User: The target is a DUF3343 domain-containing protein from Oscillospiraceae: MWKRTEKCVVAFSTTFAAMAMEAACRAAGLPGRIIPLPRSISAGCGLCWAGPAESREAIEELVIKKHLDVDGIYAMIL

The starting minibinder is: MTLDEIIKELREKKKEKGEGEIDFEGFNEKTGKYVVYLYFSEDDYWETQMSKENYVALALLVYNDYVLN

Structure prediction before any mutation:
Amino acid sequence: MWKRTEKCVVAFSTTFAAMAMEAACRAAGLPGRIIPLPRSISAGCGLCWAGPAESREAIEELVIKKHLDVDGIYAMIL
Amino acid sequence: MTLDEIIKELREKKKEKGEGEIDFEGFNEKTGKYVVYLYFSEDDYWETQMSKENYVALALLVYNDYVLN
């Protein structure tokens, strides 16, 4: 069940970066999925990662560790 | 598998509405882009139009997530 709660949302420069994020999160066991980019985010490739708000610190660490090419990390209700 | 086969399987295996379901509507000749809907509930959804590249990537990612879960 999708509950509209605060999520950690990551926007990407390229489709490749979005797919790399999905693969990295799956390997790390981090919950979340790729979805269409919300209209409230004006930059990026049109795809974003959306995961639980609780995962923000782990996501930030993963982005640095794996050198993922991200446009931004946002907190928003989705 | 082809894109058509992936989308067909996603449509056939769809059993729950409103769990962040993503509907792959198809090509829009007026805009030249591919139309996708993200459903939070029957009446709460987004319409998005995207490049073929993003549409194909999203379909593959949704398929993998759906099949593995």

How does it sit?

Advisor: Every structure and binding effect here is computed, not measured. The binder's strand residues L38, W46, T48 and M50 cover the target's hydrophobic I35–P38 stretch. Its second helix lays E53, N54, A57, L58 and L61 against target T15, M19, E22, I34, P36 and L47. Binder loops reach target M1, W2, R4, R33 and L78. This design is our reference until a variant beats it.

User: Suppose the binder gets N54→S. Is that an upgrade?

Advisor: No, more of a predicted wash, so the reference stays. Like asparagine, serine hydrogen-bonds to target T15 and the C45 backbone and touches L47, so the smaller polar group seems sufficient.

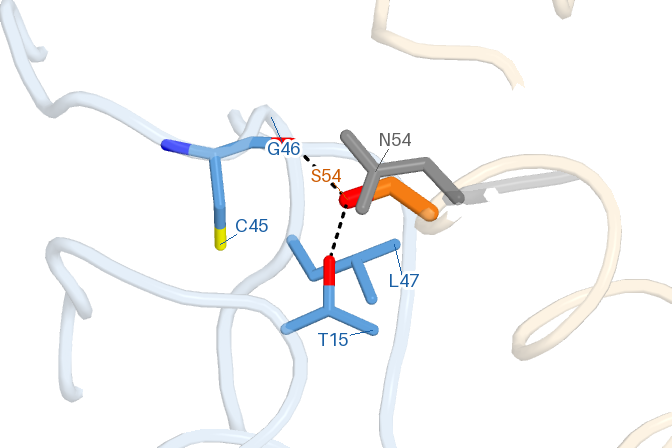
N54→S beside target T15, C45, G46 and L47, with the old side chain gray, the new orange and the target blue. Throughout, dashed lines are the polar contacts of just the one model drawn; a bond that most other predictions lack is treated as absent in the text.

User: Relative to the reference, would E19→Y/G20→V/F40→E raise or lower binding?

Advisor: Lower it sharply, the prediction says. In the reference, these loop positions hydrogen-bond to target M1 and R33 and rest against W2, R4 and L78. The variant cannot be placed reliably, and no single mutation can be blamed.

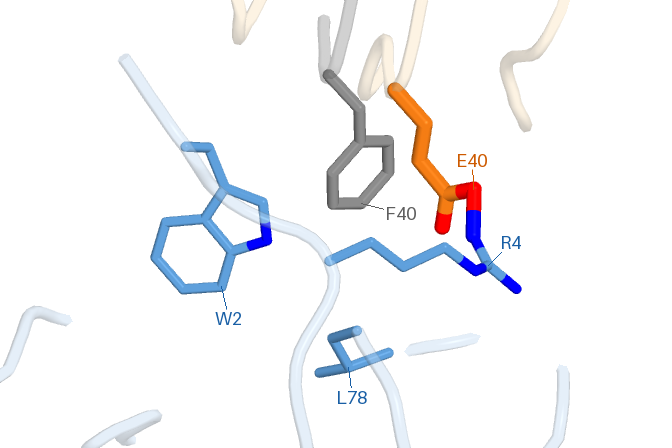
F40→E with target W2, R4 and L78.

User: Tell me whether F40→I/T48→Y/E53→Q leaves binding better or worse.

Advisor: Far worse, as modelled, with no dependable pose. Binder T48 originally lies against target P36, where tyrosine may be too bulky, but the other mutations could also contribute.

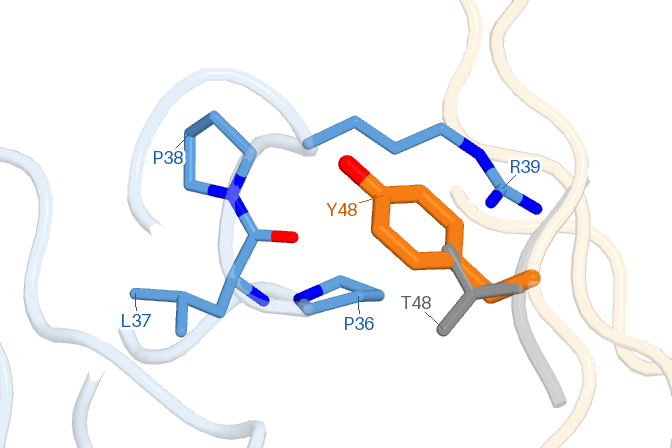
T48→Y with target P36, L37, P38 and R39.

User: True or false: E21→F/F40→P/N54→S would outperform the reference.

Advisor: True, it is predicted to, and it becomes the reference. Binder F21 makes no lasting contact, P40 keeps target W2 and R4 but loses L78, and S54 keeps its hydrogen bonds. Binder L38 gains target W2, while binder I22 and V36 gain target P36. N54→S alone ties, so the gain presumably involves at least one of the other two.

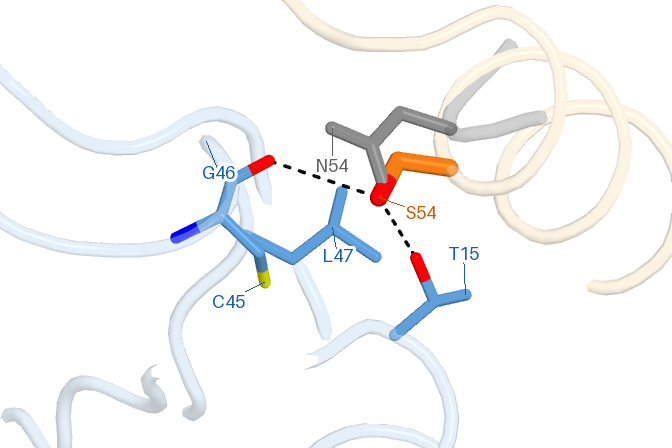
N54→S with target T15, C45, G46 and L47.

User: How would you describe the impact of E53→A?

Advisor: Negligible, by prediction. Alanine touches target T15 as glutamate does, suggesting this helix position needs no charge.

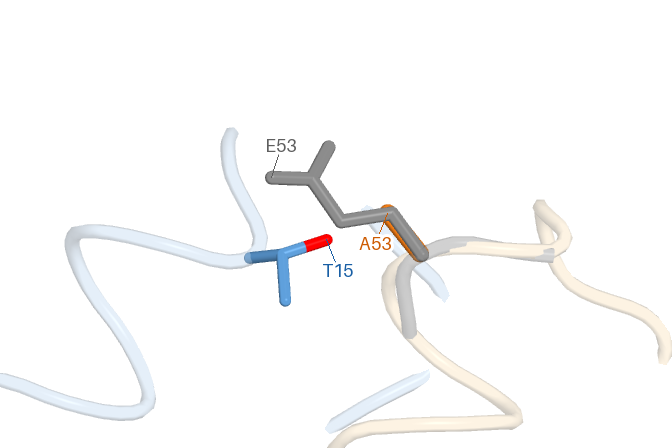
E53→A beside target T15.

User: Suppose E53→D goes in instead. An upgrade?

Advisor: No, a computed tie, so E53 stays. The shorter acid also meets target T15, so length seems to matter little.

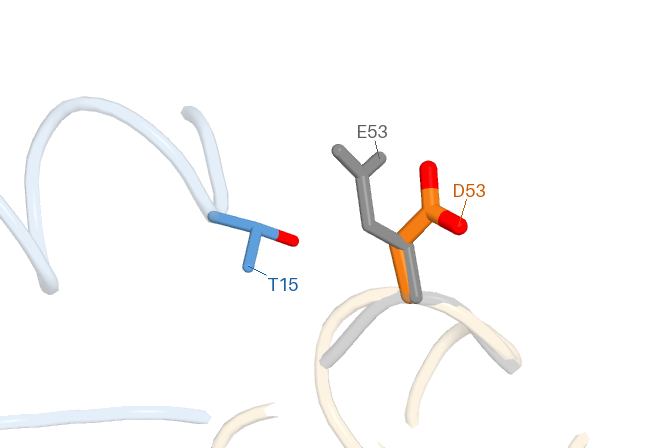
E53→D beside target T15.

User: Would E47→N raise or lower binding?

Advisor: Neither; binding is expected to hold level, and E47 stays. This strand glutamate only grazes target R39, whereas asparagine hydrogen-bonds to it. The new bond may merely replace one with water.

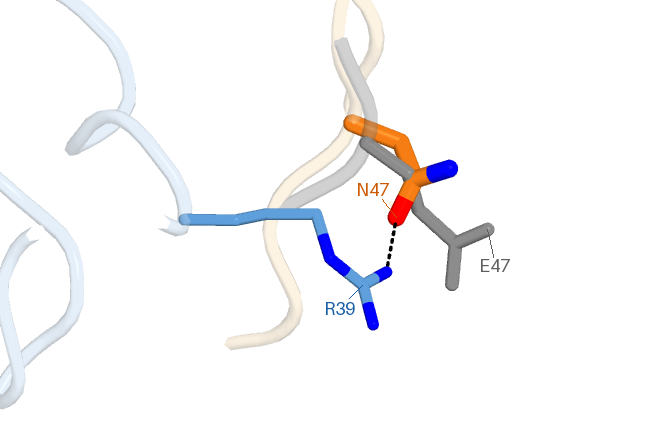
E47→N beside target R39.

User: Does V36→Y leave binding better or worse?

Advisor: Much worse, in the prediction. Either residue on the binder's second strand touches target P36, but with tyrosine, binder L38 and P40 lose target W2, and binder T48 loses target L37. The large ring probably disturbs a close fit, despite a new hydrogen bond from binder Y66 to target R33.

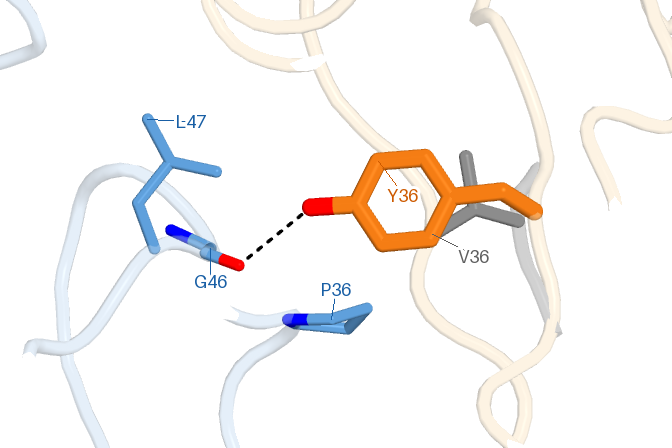
V36→Y with target P36, G46 and L47.

User: True or false: A59→V would beat the reference.

Advisor: True, as computed, and it becomes the new reference. Neither residue at this second-helix position steadily touches the target, though binder E19 gains a hydrogen bond to the target's M1 backbone. Valine may improve the binder's internal packing, but that is an inference.

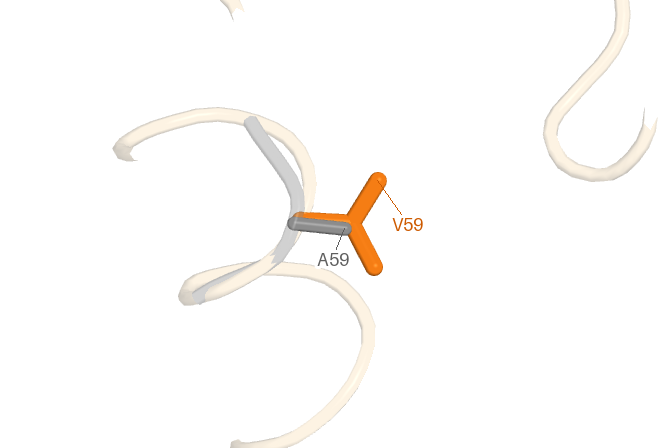
A59→V, with no target residue close enough to draw.

User: What is the impact of K17→T?

Advisor: Negative, as modelled. Neither residue in the first helix holds a target contact, yet binder G20 loses its backbone hydrogen bond to target R33. Threonine suits helices less well and may shift the following loop.

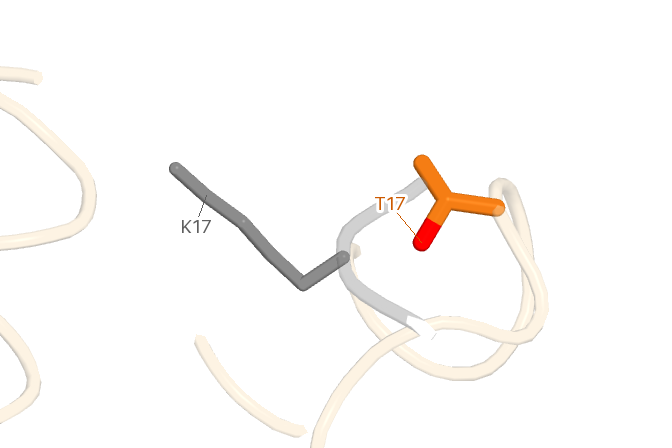
K17→T, with the old binder laid onto the new pose and no target residue nearby.

User: Suppose we swap in K17→I/G20→E/L38→Q. Is that an upgrade?

Advisor: No, a large predicted downgrade. Binder I17 stays off the target, E20 trades the bond to target R33 for contact with W2, and Q38 keeps target P36 but loses W2 and I35. New contacts from binder P40, S41 and Y66 do not compensate. Polar glutamine may suit this greasy patch poorly, though its effect is not isolated.

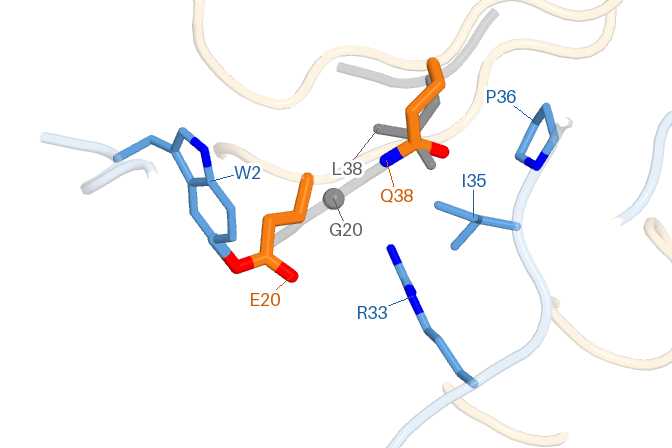
L38→Q and G20→E with target W2, R33, I35 and P36.

User: Relative to the reference, would V62→Y raise or lower binding?

Advisor: It is expected to lower it. Binder V62, in the second helix, has no stable target contact. Tyrosine reaches target P36 with the binder sitting differently, perhaps to accommodate the ring.

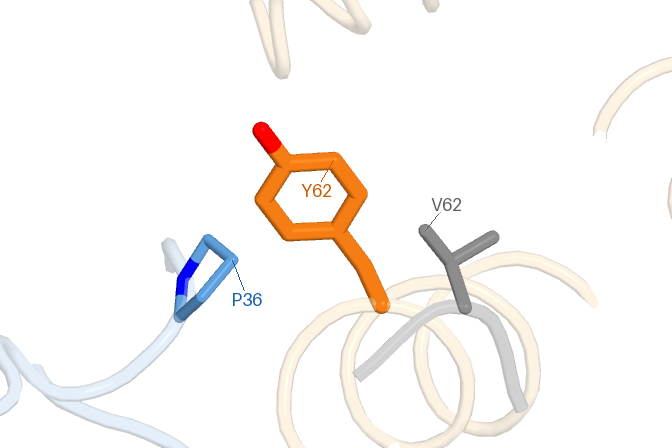
V62→Y near target P36, with the old binder laid onto the new pose.

User: Tell me whether K15→E/D23→E/V62→Y binds better or worse.

Advisor: Neither; modelled binding is about equal, so the reference stays. Binder Y62 now lies against target R33 and hydrogen-bonds to it and the I34 backbone, while binder E19 and G20 lose their hydrogen bonds. Gains and losses may cancel. Neither new glutamate holds a target contact, so how they offset the tyrosine's cost is unclear.

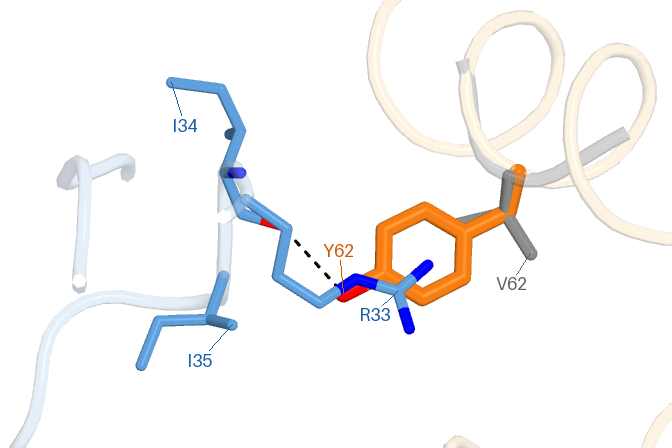
V62→Y with target R33, I34 and I35.

User: True or false: D4→E/Q49→E/V62→Y would outperform the reference.

Advisor: False, it is predicted to underperform. Binder E4 stays off the target, and position 49 loses its faint touch on target G46. Y62 meets target P36 in an altered pose, as it does alone, making tyrosine the likely cause.

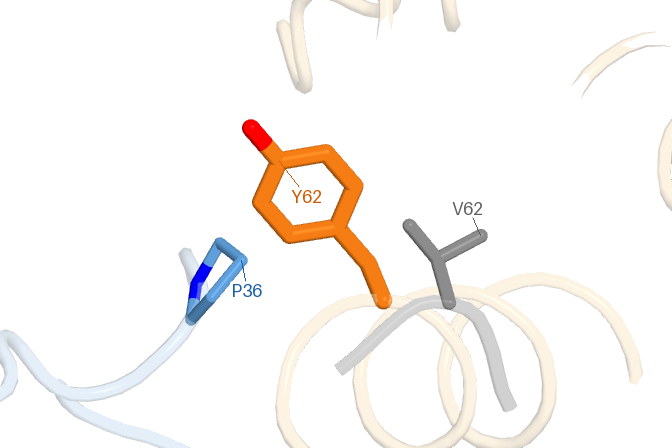
V62→Y beside target P36, with the old binder overlaid on the new pose.

User: How would you describe the impact of V36→E/L38→R/A57→R?

Advisor: Strongly negative, by prediction, and no trustworthy pose emerges. The original side chains cover target W2, I35, P36 and M19. Burying charges against those nonpolar residues is probably costly, though the three effects cannot be separated.

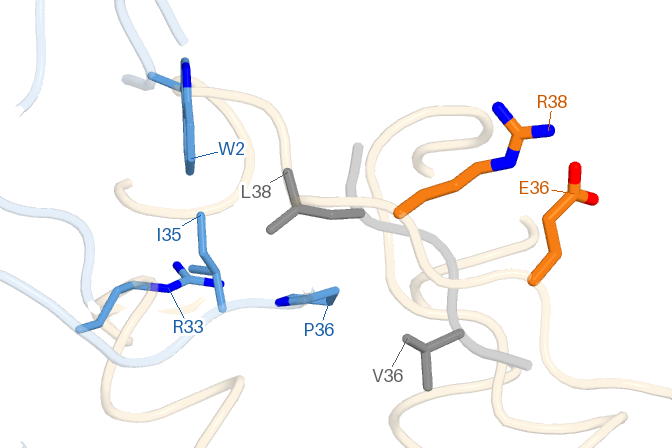
L38→R and V36→E laid onto the reference pose, with target W2, R33, I35 and P36.

User: Suppose the binder takes W46→K/L61→F/D65→E. An upgrade?

Advisor: No, a steep computed downgrade, with the binder's placement uncertain. In the reference, W46 spans target W2, I35, P38 and L78 and hydrogen-bonds to the P36 backbone. Binder L61 meets target M19, E22 and I34, and binder D65 forms a salt bridge with target R26. Losing tryptophan's broad ring is a plausible cause, but all three change together.

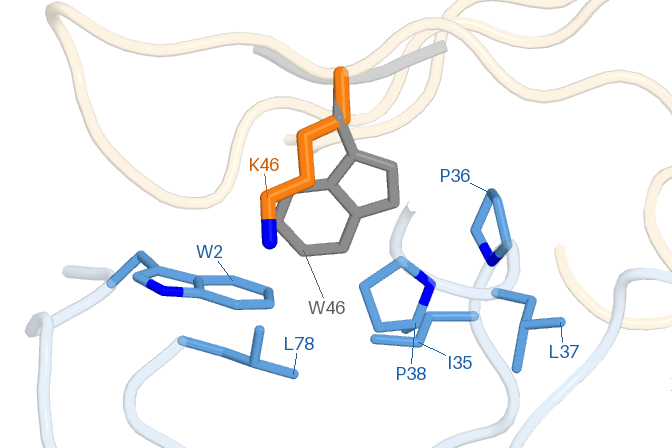
W46→K laid onto the reference pose, with target W2, I35, P36, L37, P38 and L78.

User: Which design comes out best?

Advisor: The one carrying E21→F/F40→P/N54→S/A59→V, predicted to bind far better than the start: MTLDEIIKELREKKKEKGEGFIDFEGFNEKTGKYVVYLYPSEDDYWETQMSKESYVALVLLVYNDYVLN

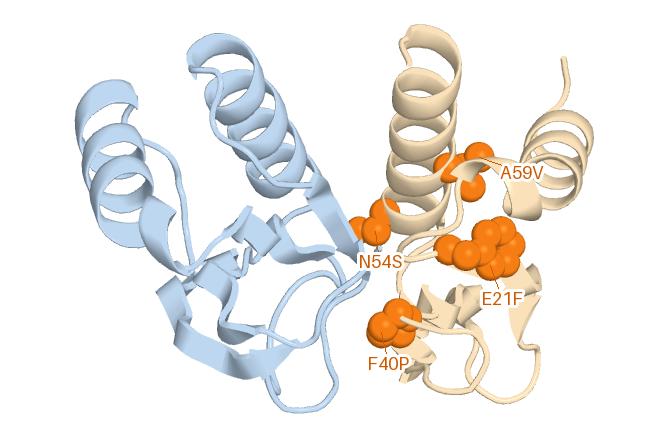
The final complex, with the target pale blue, the binder pale orange and the changed side chains as orange spheres.

User: What does this target want from a binder?

Advisor: The predictions favor a close hydrophobic fit around target W2 and I35–P38, supplied by binder I22, a compact V36, L38 and a broad W46, with T48 alongside. Nonpolar binder M50, A57, L58 and L61 extend that cover over target M19, I34 and L47.

They also favor keeping the polar links: serine or asparagine at binder 54 for target T15 and C45, acidic binder D44 and D65 for target R4 and R26, and the binder's E19–G20 loop for target M1 and R33. On the binder, position 53 is tolerant, proline can serve at 40, and valine at 59 helps without steady contact.

They disfavor tyrosine at binder 36, threonine at 17 and, in most settings tried, tyrosine at 62. Polar or charged replacements in the hydrophobic patch also look best avoided, though that evidence comes only from combined mutations.